The target is a Clp R domain-containing protein from Sphingomonas.

Target sequence: MADAATQTRQREIATEHLLFKLMEYVEARHAGLLDFMEQSLDHLGDPATDATKNDEAVRQIARGMIVGARKQRVN

Starting binder: SKEDTRRLKHLAIVIFKAKKTAEFVLKHFPPSSMAEIVKMLFKLLKLIKKQIKKLSPKNRKIIMKSYKKLKKVTKKLLNLILN

Co-folded model of the target and the binder:
Amino acid sequence: MADAATQTRQREIATEHLLFKLMEYVEARHAGLLDFMEQSLDHLGDPATDATKNDEAVRQIARGMIVGARKQRVN
Amino acid sequence: SKEDTRRLKHLAIVIFKAKKTAEFVLKHFPPSSMAEIVKMLFKLLKLIKKQIKKLSPKNRKIIMKSYKKLKKVTKKLLNLILN
């Protein structure tokens, strides 16, 4: 039986996978979503989350997700 | 805590990207092409809400503003399909 920390990470991974599938699905039908996302990263710092005040680590994580979605699109 | 902050950062990024995707769909997709997208968005909302419940009360309050905005755009897409 997975402990609470493992279950949390498993749910995060499932959420990331569904987000990637959604972004890939949308991009395949109407190009420009991933470019739109990348441009929006320069403004990441949603005032609703104090945890994003130092945005560089957050931008690096988000950028990796975009690169992954683009690779799946090319295949 | 550091773990609570990590969970908050993960959720903030997920919600931001999902909301931008929904906004892009609202602008560029006809309602006839939205059904699967809306289904995926509601599945995302469900997963996100479960993770918000794991946050401290302080961080839950912070992220709920962003969650509600994502839910609102998703409902707007659904209404276009139903009409």

All structures and binding outcomes here are computed predictions, not measurements.

The first variant mutates the binder from A to V at position 12, I to L at 13 and E to S at 36. Originally, A12 has no steady partner, I13 touches target I61 and E36 touches target Y25. The prediction is about level, so the starting design remains the parent sequence. V12 and L13 both meet target M65 and S36 keeps Y25, apparently an even trade.

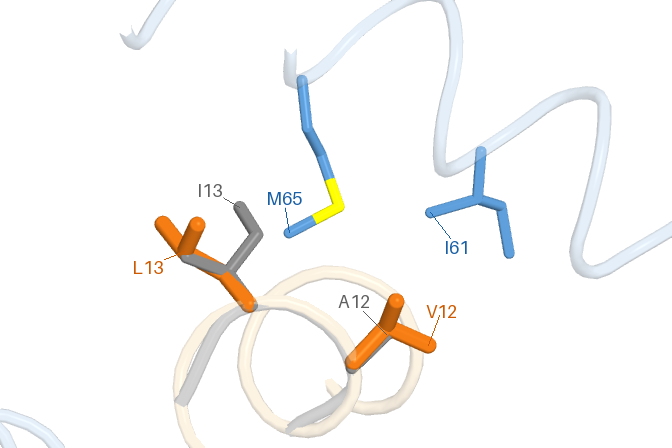
I to L at position 13 and A to V at 12 near target I61 and M65, with old side chains gray, new ones orange and target residues blue. In every panel, a dashed line is a polar contact in that particular model; some don't hold up in repeat predictions, and the text doesn't count them.

Binder V14, in the first helix, rests against target T15 and L19. Mutating V to I at position 14 leaves predicted binding about the same and is not kept. The extra carbon also reaches target E16, whose charged side chain probably offers it little burial.

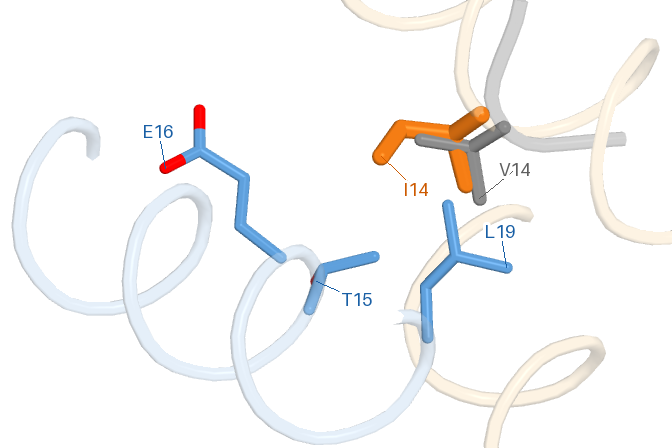
V to I at position 14, with target T15, E16 and L19.

In the second helix, I to V at position 37 shortens a residue touching target Y25 and V26. The model sees little difference, and the parent sequence stays. Valine exchanges target V26 for L22, one hydrophobic neighbor for another.

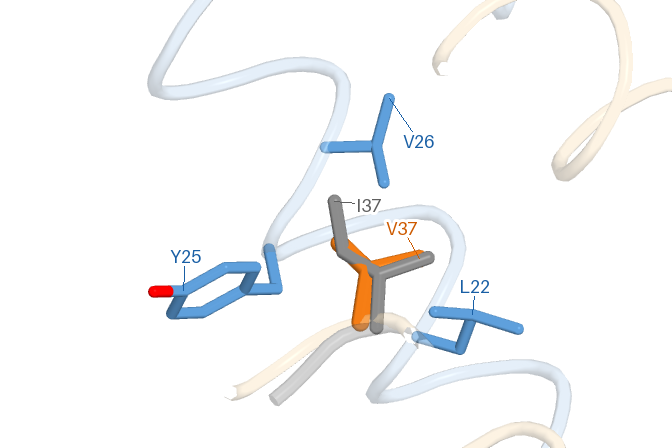
I to V at position 37, with target L22, Y25 and V26.

Next come A to V at position 18, I to M at 62 and S to A at 66. Binder A18 grazes target L19, while the other two, in the third helix, have no steady partners. The variant roughly ties and is set aside. V18 still grazes L19, M62 brushes target N54 and A57, and A66 brushes target D55, probably all too lightly to matter.

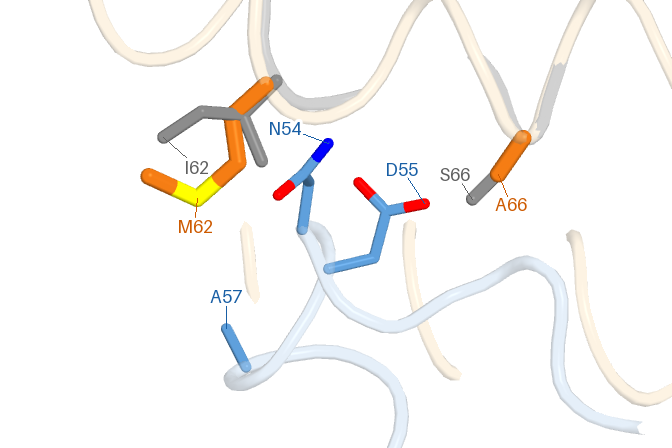
I to M at position 62 and S to A at 66, with target N54, D55 and A57.

F to R at position 24 replaces a first-helix ring lying among target V26, H30, G32 and L33. This is predicted to bind worse and is dropped. Arginine retains only L33, suggesting that a flexible, charged chain covers this largely nonpolar patch poorly.

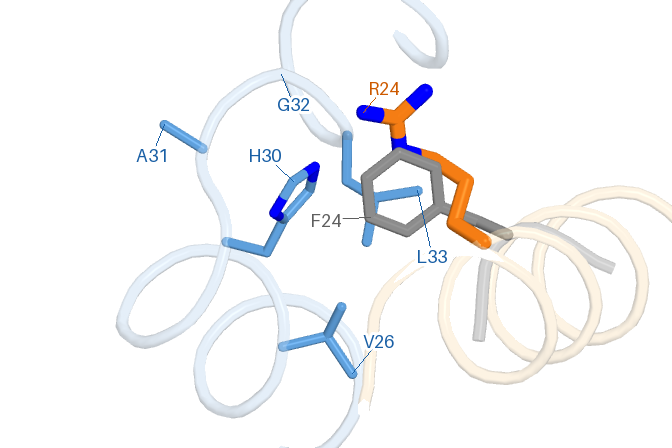
F to R at position 24, with target V26, H30, G32 and L33.

Another variant combines L to G at position 8, I to Y at 13 and V to M at 25. Binder L8 has no steady contact, I13 meets target I61, and V25 meets target V26. It comes out behind in the prediction and is discarded. The binder shifts, Y13 only skims target A62 and M65, and binder L44 loses target L19, though M25 keeps V26. A bulky ring or a helix-loosening glycine could be responsible.

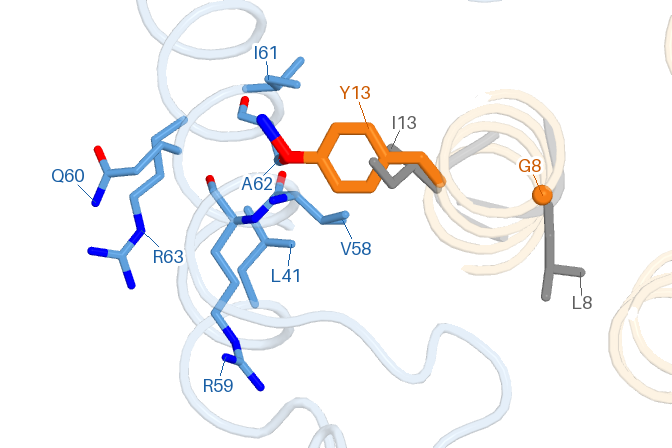
I to Y at position 13 and L to G at 8, with target V58, I61 and A62.

F to N at position 29, L to Y at 44 and Q to N at 51 arrive together. The binder's loop residue F29 touches target V26, R29 and H30, L44 covers target T15, L18 and L19, and Q51 hydrogen-bonds to T15. The set is expected to hurt and is rejected. N29 has no steady partner, which may outweigh new hydrogen bonds from Y44 to the target's T15 backbone and from N51 to target R11.

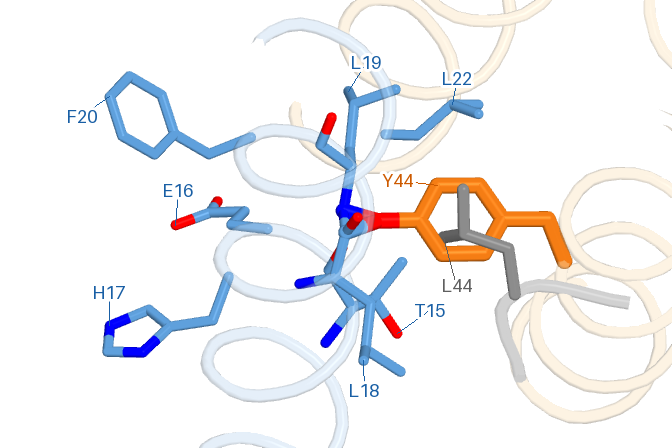
L to Y at position 44, with target T15, L18 and L19.

Now take A to G at position 12, K to A at 20 and L to K at 82. Of the old residues, only K20 has steady contacts, with target F36 and M37. Predicted binding hardly moves, and none is adopted. A20 keeps M37 and the other two remain unengaged, so the long lysine looks dispensable.

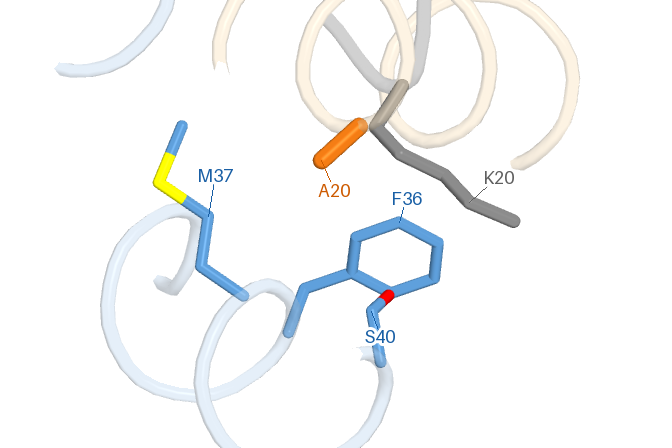
K to A at position 20, with target F36, M37 and S40.

The next mutations are R to Y at position 7, T to N at 21 and K to I at 43. Binder R7 touches target T8, T21 sits among target L22, V26 and L33, and K43 grazes target L18. The variant is inferior by the score and is dropped. Y7 adds target E12 and I43 settles against L18, while N21 swaps V26 for target M23. A polar amide in that hydrophobic pocket is a plausible cost, though it is not tested alone.

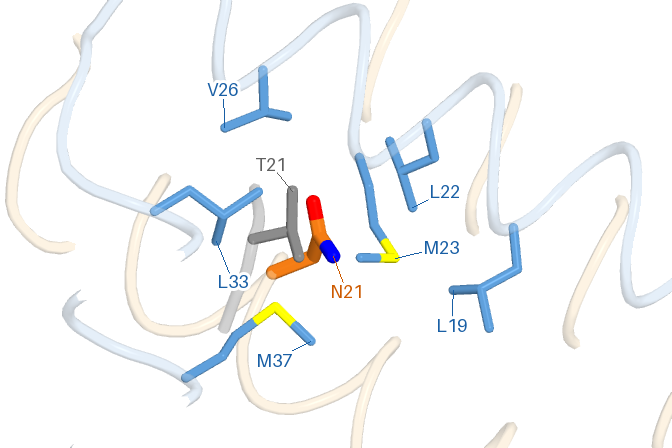
T to N at position 21, with target L22, M23, V26 and L33.

K to H at position 54 replaces a positive charge close to the target's positive R11. The prediction is essentially unchanged, so lysine stays. Histidine only brushes R11, and easing this repulsion seems insufficient by itself.

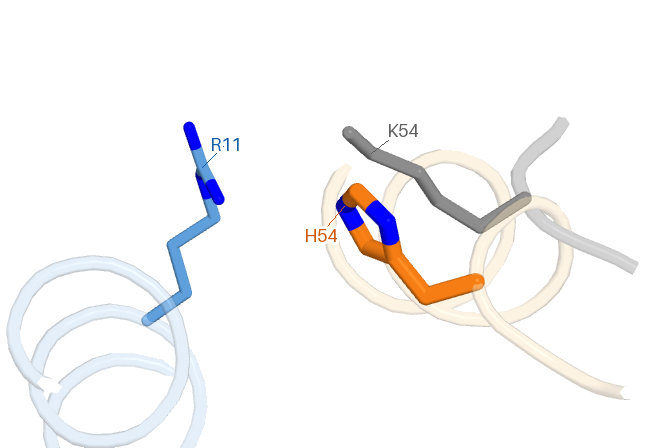
K to H at position 54, with target R11.

A to G at position 12, K to E at 43 and R to K at 60 alter residues with no steady contacts beyond K43 grazing target L18. The model rates the variant level, and it is not kept. E43 grazes the same leucine and the others stay unengaged, which likely explains the tie.

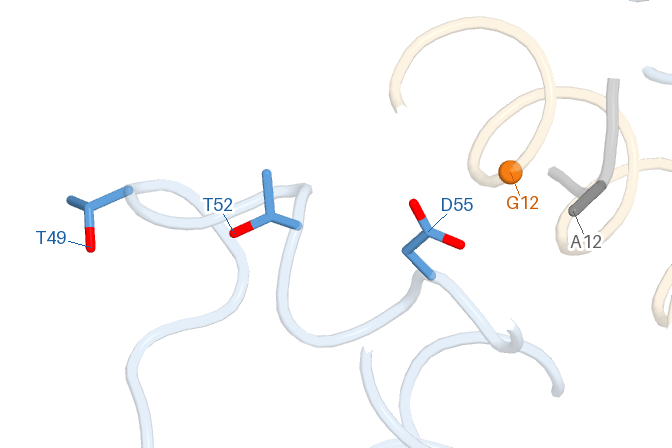
A to G at position 12, with target T49, T52 and D55.

Binder F16, in the first helix, has no steady partner in the parent sequence. F to M at position 16 makes little predicted difference and is passed over. Methionine just reaches target A62, and a new hydrogen bond from binder R7 to target T8 brings no evident benefit.

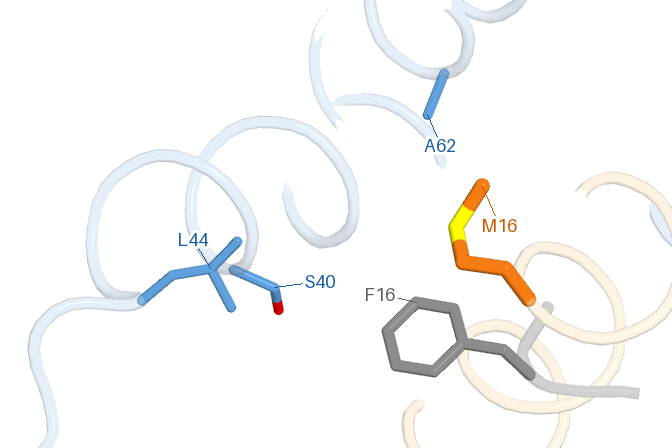
F to M at position 16, with target S40, L44 and A62.

Q to R at position 51 replaces the second helix's hydrogen-bond partner for target T15. The computed result is a draw, so glutamine remains. Arginine lies along target R11 and forms a salt bridge with target E12, perhaps just repaying the lost bond.

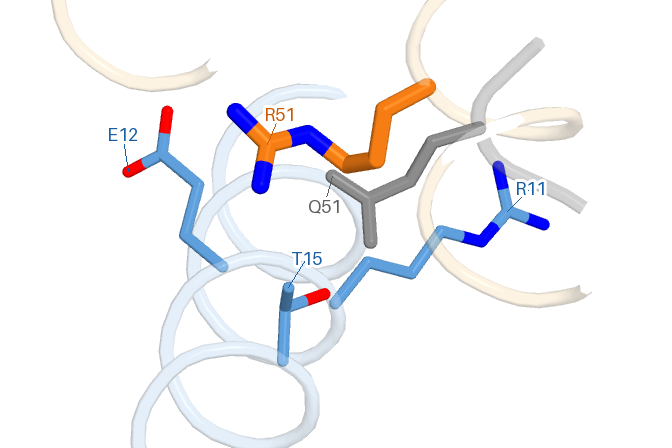
Q to R at position 51, with target R11, E12 and T15.

Consider H to Q at position 10, K to L at 17 and K to A at 54. Binder H10 touches target E12 and hydrogen-bonds to E16, K17 lies among target L19, M23, M37 and M65, and K54 is near target R11. This variant is predicted to bind better and becomes the parent sequence. Q10 preserves the E16 bond, L17 contacts target L19, M37, M65 and I66, and A54 skims target T8. Elsewhere, binder R7 gains a salt bridge to E12 and binder F16 reaches target H43. Leucine plausibly avoids the cost of burying a charge among hydrophobic residues, but the credit cannot be assigned to one mutation.

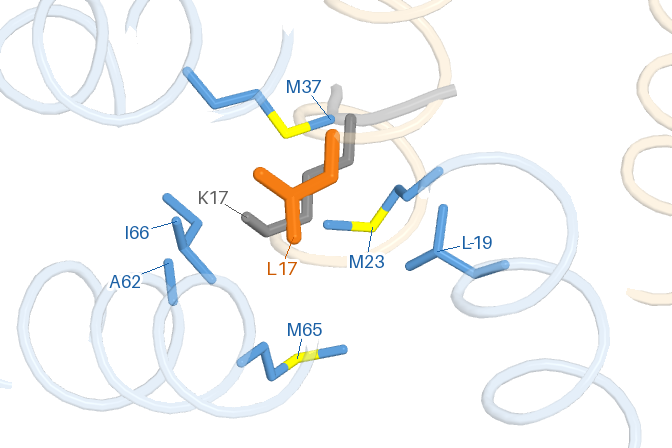
K to L at position 17, with target L19, M23, M37, M65 and I66.

In this parent sequence, binder K9 forms a salt bridge with target D46 and touches target V58. K to Y at position 9 is about neutral in the prediction and is not retained. Tyrosine keeps both neighbors, and its hydrogen bond to D46 may stand in for the charge pair.

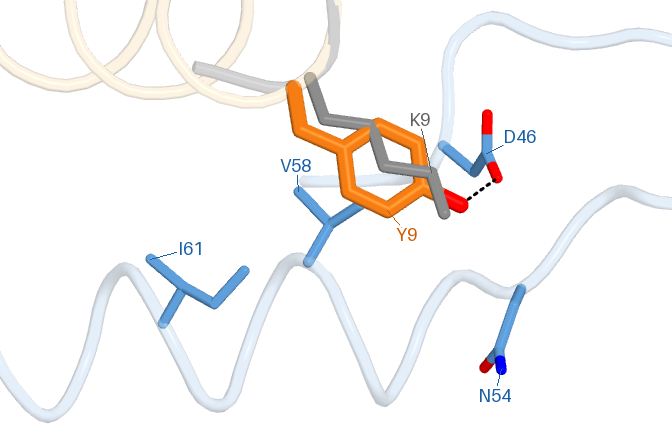
K to Y at position 9, with target D46 and V58.

The following variant has L to Y at positions 8 and 17, plus I to Y at 37. Binder L8 now touches target P47 and A48, L17 occupies its hydrophobic pocket, and I37 meets target Y25 and V26. By the model it is less likely to bind, so it is discarded. Y8 only brushes the target loop around T49, Y17 adds target L41 and a hydrogen bond to the backbone of target A62, and Y37 adds target L22. Binder V14 and F16 lose target T15 and H43 respectively, so the large rings may disturb the surrounding fit.

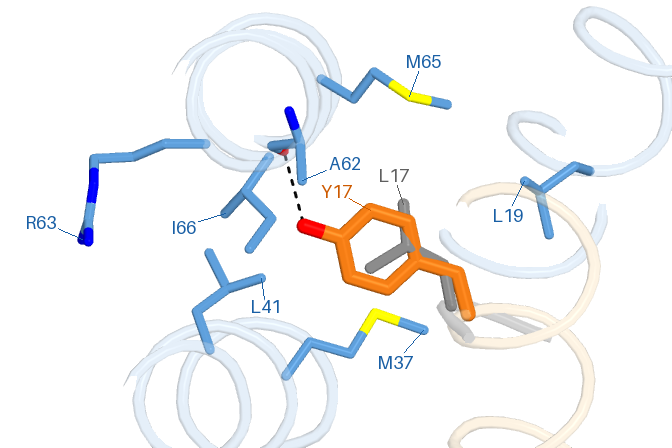
L to Y at position 17, with target L19, M37, L41, A62, M65 and I66.

I to L at position 13 returns alone, with isoleucine now against target V58, I61 and A62. It comes out behind in the prediction, and isoleucine stays. Leucine trades V58 for target M65, while binder R7 loses its salt bridge and binder F16 loses target H43. The same mutation was tolerated in the first variant, so the preferred shape probably depends on the surrounding sequence.

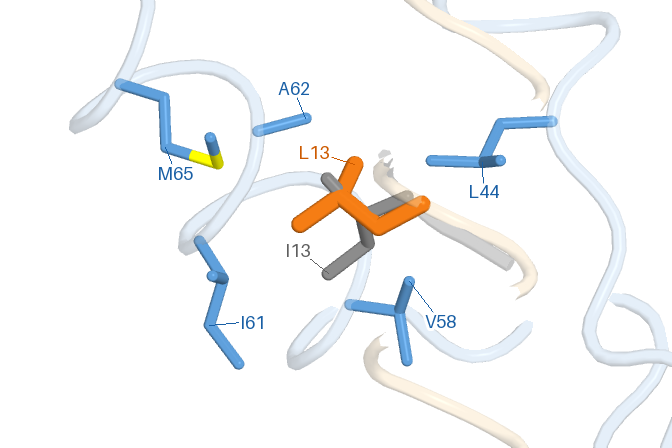
I to L at position 13, with target V58, I61, A62 and M65.

K to S at position 20 shortens a first-helix residue touching target F36 and S40. The mutation is expected to help and joins the parent sequence. Serine meets target F36 and M37, while binder K9 and K58 gain hydrogen bonds to target T52 and T49 respectively. A small residue may let the binder seat more closely. Alanine brought no gain here earlier, but it came with other mutations and a different parent sequence.

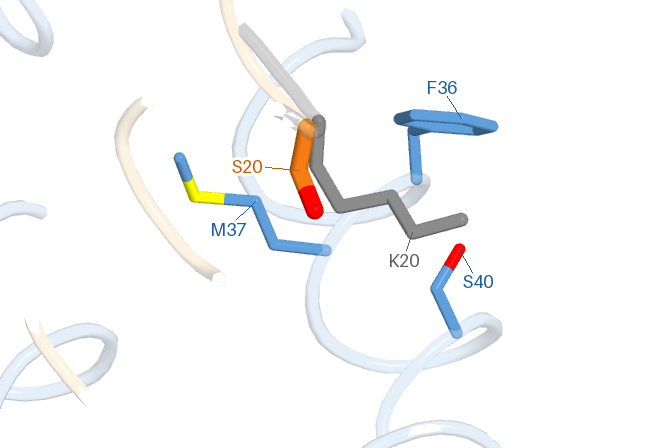
K to S at position 20, with target F36, M37 and S40.

K to E at position 50 reverses a second-helix charge resting against target R11. Predicted binding is about equal, and lysine is retained. Glutamate hardly reaches R11, so the opposite charges apparently fail to pair.

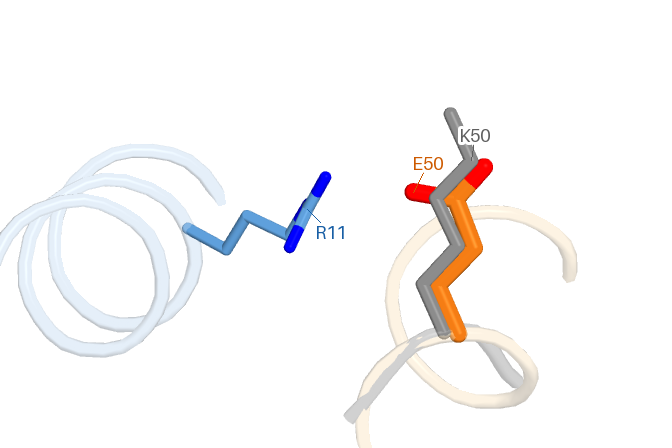
K to E at position 50, with target R11.

The best design carries H to Q at position 10, K to L at 17, K to S at 20 and K to A at 54, and is predicted to bind far better than the start.

Final binder: SKEDTRRLKQLAIVIFLAKSTAEFVLKHFPPSSMAEIVKMLFKLLKLIKKQIKALSPKNRKIIMKSYKKLKKVTKKLLNLILN

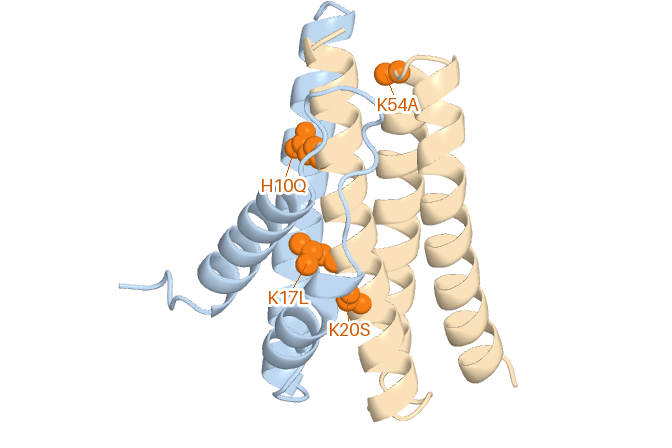
The final complex, with the target pale blue, the binder pale orange and side chains that differ from the start as orange spheres.

The predictions favor a hydrophobic face built from the binder's first two helices. That means leucine at 17 against target L19, M37, M65 and I66, isoleucine at 13 against target V58, I61 and A62, and a small serine at 20 beside target F36 and M37. Binder T21, F24 and F29 cover the patch around target V26, while binder I37, M40, L41 and L44 line the target helix running through L18, L22 and Y25.

Around that face, the favored design has matched polar partners: binder R6 and R7 with target E12, Q10 with target E16, Q51 with target T15, and K9 and K58 with the target loop from D46 to T52. Single swaps at binder positions 9, 50, 51 and 54 change little. The predictions argue against replacing the ring at 24 with a charge. With less certainty, because the mutations came in groups, they also disfavor lysine at 17, asparagine at 21 or 29, and tyrosine in place of the aliphatic residues at 13, 17, 37 or 44, even where it adds contacts.